The target is a DUF2249 domain-containing protein from unclassified Gammaproteobacteria.

Target sequence: MRAKEITLDACDLEPPEPYELATAALKNLQPGEYVRLLIPRQPRILYPWLAEHSFMATTRRINDELFEIFIWAGHDTDTGSEINHMLK

Starting antibody Fv, numbered sequentially along each chain: VH: DVQLQESGPGLVKPSQSLSLTCSVTGYSITSNYTWSWIRQFPGNKLEWMGYISYRGRIYFNPSLKSRFSITRDTSKNQFFLKLNSVTTEDTATYYCTRFDLEDDLPVFWGQGTSVTVSS VL: DIQLTQTTSSLSASLGDRVTISCRASQDTGKFLNWYQQKPDGTVKLLIYYSKYLDSGVPSRFTASGSGRDYSLAISNLEQEDIATYFCQQGRRSVRTFGGGTKLEIK

Co-folded model of the target and the binder:
Amino acid sequence: MRAKEITLDACDLEPPEPYELATAALKNLQPGEYVRLLIPRQPRILYPWLAEHSFMATTRRINDELFEIFIWAGHDTDTGSEINHMLK
Amino acid sequence: DVQLQESGPGLVKPSQSLSLTCSVTGYSITSNYTWSWIRQFPGNKLEWMGYISYRGRIYFNPSLKSRFSITRDTSKNQFFLKLNSVTTEDTATYYCTRFDLEDDLPVFWGQGTSVTVSS
Amino acid sequence: DIQLTQTTSSLSASLGDRVTISCRASQDTGKFLNWYQQKPDGTVKLLIYYSKYLDSGVPSRFTASGSGRDYSLAISNLEQEDIATYFCQQGRRSVRTFGGGTKLEIK
């Protein structure tokens, strides 16, 4: 995996902190970087925000109370391919 | 099939404490979400008071200046409001609600319980 | 804290009309602006979240838009069931705040 992971653990955070943490990290995202966000449920507001700001995301359910959301810049197709391969 | 129901006294004297119960059915208050109190004053103004999360974390509206507390009894699937040193300005309809954790949306509301603070 | 102002406290309209309700925030809400309907019996229902998305089961005659500090809710083809008070609410900051409400009456 050549892409660099930025891990954001929001499982112990209270609203709106998970959203603010994720969006702040994504605004500073560099080529070859991606965010791995850990949260207890899939967010309704973050996904529309990602689409509006040209981010791509893939969500993996770990269990009923834990999700991983992998987020990368839509134009960074190499990073996206590495993430999709890793999740196979 | 998630339901929230407020209960408690409808009349409280000034300087006393207000105590209300939210009884939740159809979902465990420890499974997810935040569990909030919102009040509506005469004249329709709404004020968010604070929440207790599914993990037991508590956030308060600073305007309540430590007069407000939230607790819970997970075995009964209930959470509670206590507001100390009430005045006539605390006269309101009190709602319990469930907020979506990441979206901060009051998705489920109780029916509301009217509380009058009067001598 | 972010204050929300609904300058129109009361509206009167006819069945079938289109009405628009405005909400102005004291600061940019980042589109974390939601709309609620409170029926005369006091029951409250989410209508719109994140400035424009309809909650499940909300009729498509409800629409909303806005960004920054200025937001609006529009109701087309008014029906009797739309008699209610409408509130905006912001969730951008830890302290959640509501607009003062706009009461809609059908004449």

All structures and binding outcomes here are computed predictions, not measurements.

## Round 1: Both chains

Would H:R55I/H:L101M/L:Y53F/L:S94W change how the antibody binds? Prediction: yes, it binds more weakly.

H: and L: mark the antibody's heavy and light chains; unprefixed residues are the target's. Neither design settles into a reliable pose, so contacts cannot explain the loss. The start remains the baseline.

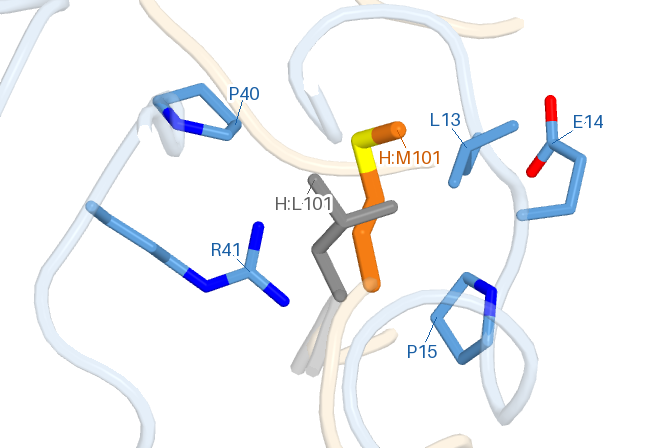
H:L101M near target P15, P40 and R41, with the old side chain gray, the new one orange and target residues blue. Only one of the repeated predictions is pictured each time, with dashes for its possible hydrogen bonds; the text goes by what most predictions agree on, which may be fewer bonds.

## Round 2: H1, H2 and L2

Does H:N32T/H:S53N/L:Y53Q affect binding? Prediction: it seems to, and binding improves.

A credible pose appears. H:T32 hydrogen-bonds to the P40 backbone and rests against P40, R41 and E65. H:N53 hydrogen-bonds to E14, a natural pairing of amide and carboxylate, while L:Q53 lies against P48. All three enter the baseline, their individual effects unknown.

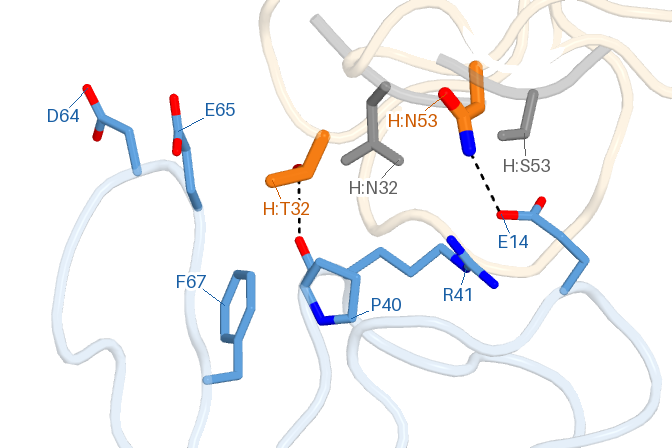
H:N32T/H:S53N with target E14, P40, R41 and E65.

## Round 3: H3 and the light framework

Does H:D103N/L:Y49D help, hurt or do neither? Prediction: it hurts badly.

The pose becomes uncertain. H:D103 had a backbone-to-backbone hydrogen bond with Q42, and L:Y49 lay against R44. Aspartate might seem a good partner for that arginine, but it cannot supply tyrosine's broad face. Either replacement could be responsible, and both are dropped.

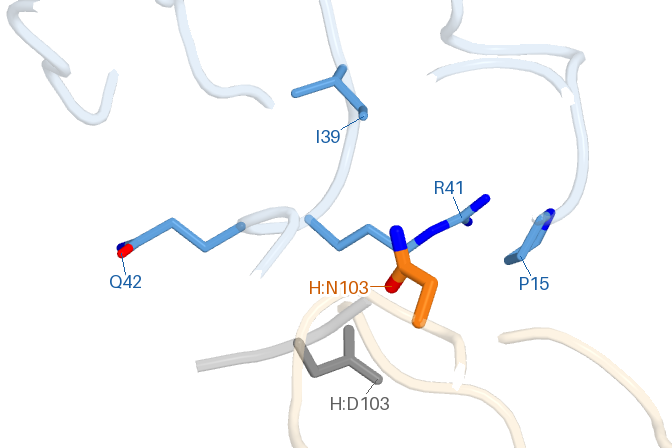
H:D103N laid onto the baseline pose, near target R41 and Q42.

## Round 4: The H2 loop

Would H:Y51N/H:R55K bind any differently from the baseline? Prediction: yes, more weakly.

Lysine preserves H:R55's salt bridge with D12. The shorter H:N51, however, loses tyrosine's hydrogen bond to E14, making it the likelier culprit. Elsewhere, a salt bridge forms between H:D100 and R44 while one between L:R92 and E20 disappears. The baseline stays.

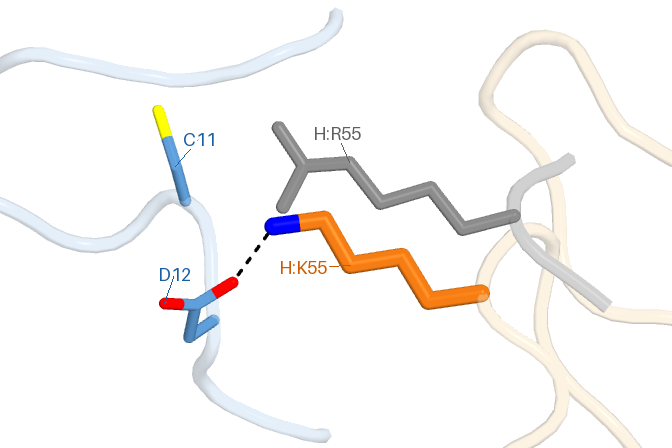
H:R55K beside target C11 and D12.

## Round 5: H3, L1 and L2

Is binding affected by H:D103S/H:L105F/L:F32L/L:D55E? Prediction: apparently so, for the better.

L:L32 covers Y19 and I45 as phenylalanine did, and L:E55 keeps the salt bridge with R44. H:S103 gives up the Q42 backbone bond and only grazes R44 and I45. H:F105 brushes the same pair, where leucine brushed only R44. These contacts do not explain the gain, but all four replacements carry forward.

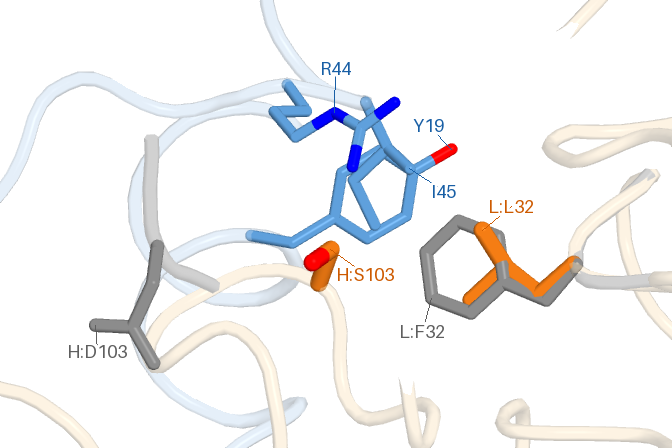
H:D103S/L:F32L near target Y19, R44 and I45, with the old binder laid onto the new pose.

## Round 6: Light position 50

How does L:Y50K rate: helpful, harmful or neutral? Prediction: very harmful.

This single replacement leaves no dependable pose. L:Y50 nestles against I45, P48, W49 and E52, and hydrogen-bonds to E52. Lysine could in principle pair with that glutamate, but its flexible chain probably cannot replace a flat ring on this largely nonpolar helical patch. Tyrosine stays.

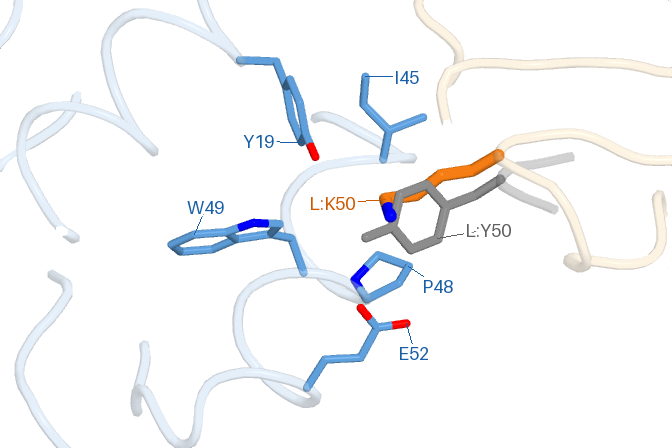
L:Y50K among target I45, P48, W49 and E52.

## Round 7: H1, H2 and L1

Would H:Y27G/H:Y59G/L:L32P alter binding? Prediction: yes, it becomes far weaker.

The model no longer places the antibody with confidence. The glycines remove rings that skimmed R41 (H:Y27) and leaned on E14 (H:Y59). Proline replaces the leucine covering Y19 and I45, and may also distort the loop. Blame cannot be divided, and none is kept.

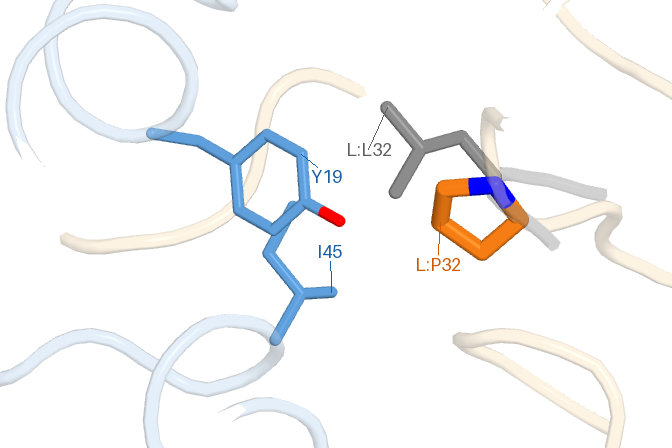
L:L32P laid onto the baseline pose, beside target Y19 and I45.

## Round 8: H2 and L2

Does H:R55K/L:K52S influence binding? Prediction: it seems to strengthen it.

H:K55 again preserves the D12 salt bridge, and neither lysine nor serine at L:52 steadily touches the target, so the contacts leave the gain unexplained. Still, H:R55K appears acceptable, which adds to the suspicion on H:Y51N in round 4. Both replacements join the baseline.

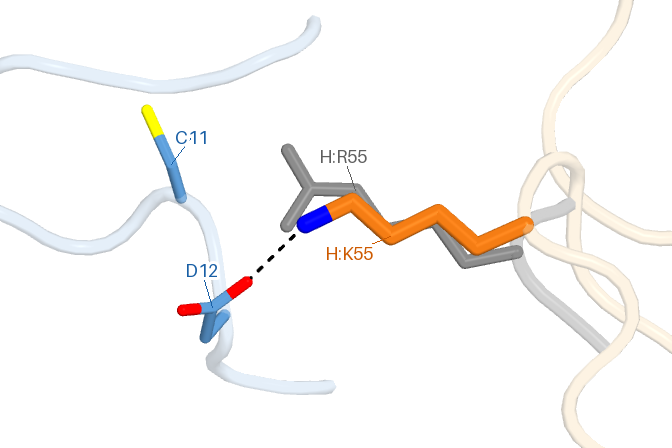
H:R55K next to target C11 and D12.

## Round 9: H3 and L3

Is H:L101T/H:S103D/L:R92A a help, a hindrance or neutral? Prediction: a hindrance.

H:T101 meets R44, where leucine grazed R41. Unlike the serine, which had no steady contact, H:D103 hydrogen-bonds to the backbone of R44 and I45. But L:A92 forfeits the salt bridge with E20, and H:Y51 stops pressing on E14. Those losses may outweigh the new bonds. The baseline holds.

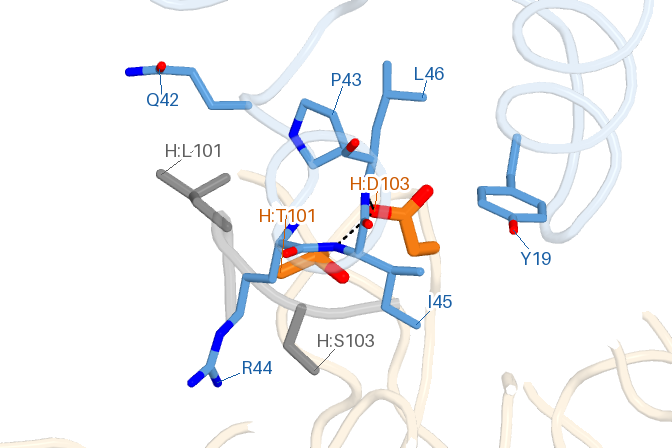
H:S103D/H:L101T near target P43, R44 and I45, with the old binder laid onto the new pose.

## Round 10: The H3 loop

Would H:E102I/H:S103D/H:D104N leave the antibody binding differently? Prediction: yes, more strongly.

H:E102 lay against R44, whereas isoleucine tucks among P18, I39, P40, R41 and P43, a mostly nonpolar cluster suited to a branched hydrocarbon. H:D103 again bonds to the R44 and I45 backbone, plausibly accepting hydrogen bonds from amides where a helix begins. H:N104 settles against P15, which aspartate only skimmed. The three share the credit and carry forward.

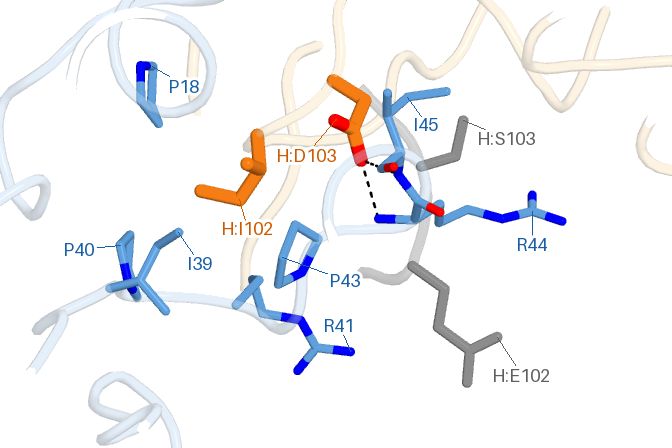
H:E102I/H:S103D among target P18, I39, P43, R44 and I45, with the old binder laid onto the new pose.

## Round 11: H2, H3 and L2

Does H:Y54P/H:D100E/H:L101F/L:Y50Q affect binding? Prediction: it seems to, and binding weakens sharply.

H:E100 adds a salt bridge to its contact with R44. However, H:P54 loses tyrosine's faint touch on P40 and E65, and H:F101 keeps P40 but loses R41. L:Q50 bonds to the I45 backbone while abandoning W49 and E52. Losing that ring is a plausible cause, given round 6. All four are discarded.

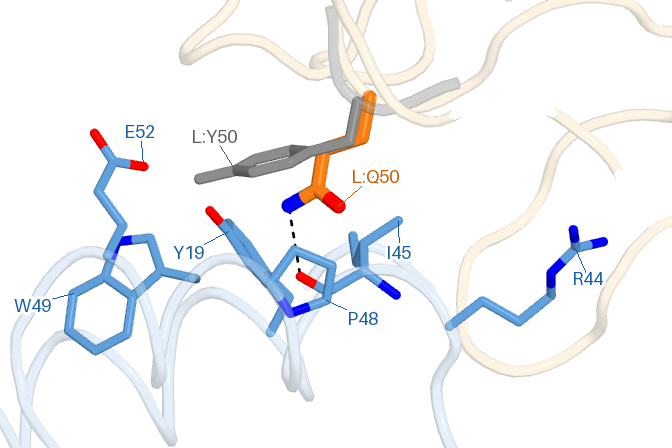
L:Y50Q with target I45, P48, W49 and E52.

## Round 12: H2, H3, L2 and L3

Does H:Y54G/H:L101F/L:Y50R/L:S94T help, hurt or do neither? Prediction: it hurts.

L:R50 retains contact with I45, P48 and W49, bonds to the I45 backbone and forms a salt bridge with E52. H:G54 loses its light target contact, H:F101 trades P40 for R44, and L:T94 grazes P15 and P16 as serine did. H:I102 also slips off R41. No single cause stands out, and the baseline is unchanged.

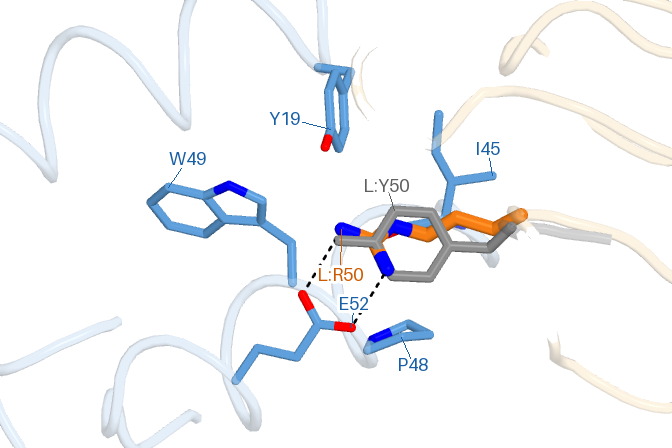
L:Y50R against target I45, P48, W49 and E52.

## Round 13: H1 and H2

Would H:S31R/H:N53G shift binding? Prediction: yes, it is much weaker.

H:S31 only skimmed E65. Arginine reaches D64 for a salt bridge, but also brings its positive charge close to R41. H:G53 loses asparagine's slight contact with E14. Charge repulsion and a floppier loop are both possible explanations. Neither replacement is kept.

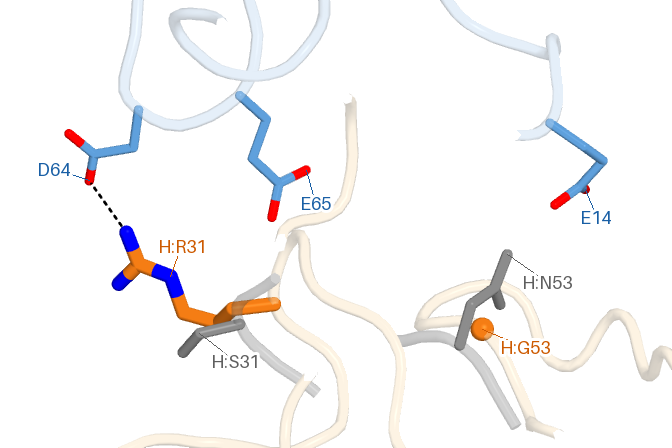
H:S31R/H:N53G near target E14, D64 and E65.

## Round 14: The L2 loop

Is binding affected by L:Y50R/L:Q53W? Prediction: apparently so, with a large loss.

L:R50 makes its round 12 contacts plus a hydrogen bond to Y19, and L:W53 lies on P48 as glutamine did. The contacts alone do not explain the drop. Arginine may fit less well than tyrosine despite its extra bonds, or tryptophan may be too bulky. The baseline stands.

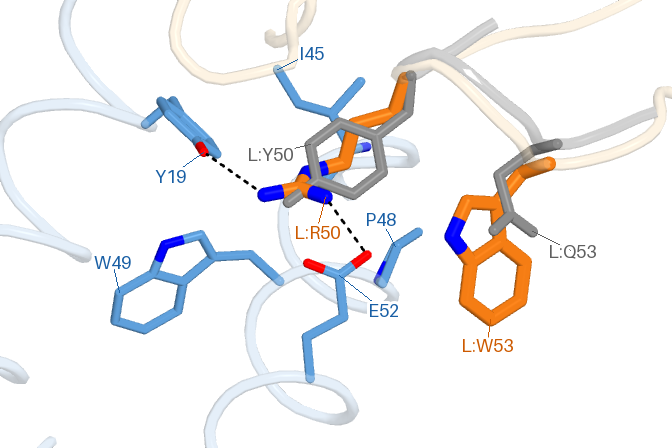
L:Y50R/L:Q53W beside target Y19, P48, W49 and E52.

## Round 15: Light position 30

How does L:G30E rate: helpful, harmful or neutral? Prediction: helpful.

Glycine scarcely reached Y19. Glutamate rests against it and makes a hydrogen bond, a good match between a carboxylate and a tyrosine hydroxyl. H:T32 also gains a hydrogen bond to R41. As the only replacement, L:G30E earns the credit and enters the baseline.

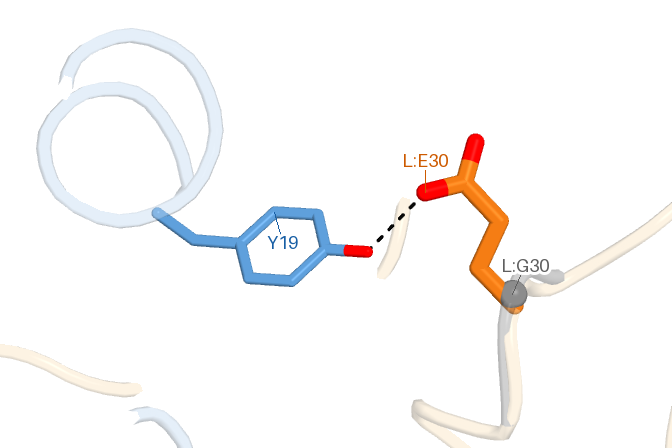
L:G30E beside target Y19.

## Round 16: H3 and L3

Would H:F99Y/L:R92A/L:R93S bind any differently from the baseline? Prediction: yes, more weakly.

H:99 has no steady target contact either way, and L:S93 brushes P16 as arginine did. L:A92 surrenders both the E20 salt bridge and the contact with Y19, and L:E30 loses its hold on Y19 too. As in round 9, removing L:R92 is a likely cause. All three are dropped.

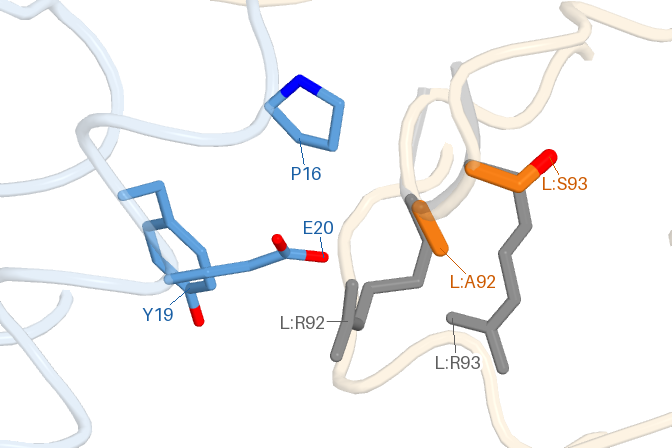
L:R92A/L:R93S near target P16, Y19 and E20.

## What this target wants

The best design comes from round 15. It has a confidently modelled interface and is predicted to bind far better than the start.

Final sequence: VH: DVQLQESGPGLVKPSQSLSLTCSVTGYSITSTYTWSWIRQFPGNKLEWMGYINYKGRIYFNPSLKSRFSITRDTSKNQFFLKLNSVTTEDTATYYCTRFDLIDNFPVFWGQGTSVTVSS VL: DIQLTQTTSSLSASLGDRVTISCRASQDTEKLLNWYQQKPDGTVKLLIYYSSQLESGVPSRFTASGSGRDYSLAISNLEQEDIATYFCQQGRRSVRTFGGGTKLEIK

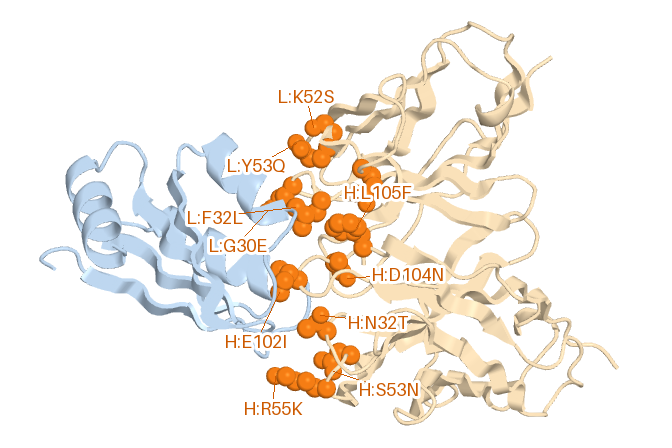
The final complex, with the target pale blue, the binder pale orange and side chains that differ from the start as orange spheres.

The predictions favor nonpolar contacts bordered by well-placed polar groups. The best-supported choices, each tested alone, are tyrosine at L:50 on the I45/P48/W49/E52 patch and glutamate at L:30 beside Y19.

Evidence from combined replacements favors a hydrophobic side chain at H:102 for the P18/I39/P43 cluster, another at L:32 over Y19 and I45, and aspartate at H:103 for the R44 and I45 backbone. Around these, the preferred design pairs positive H:K55 and H:R57 with D12, L:R92 with E20, and L:K31 with E52. Negative L:E55 and aromatic L:Y49 meet R44. H:Y51 and H:N53 hydrogen-bond to E14, and H:Y27 and H:T32 to R41.

The predictions argue against trading L:Y50 for lysine, arginine or glutamine, shortening L:R92, putting positive charge near R41, or replacing contacting loop residues with glycine or proline. On this target, an added salt bridge is no guarantee of better predicted binding.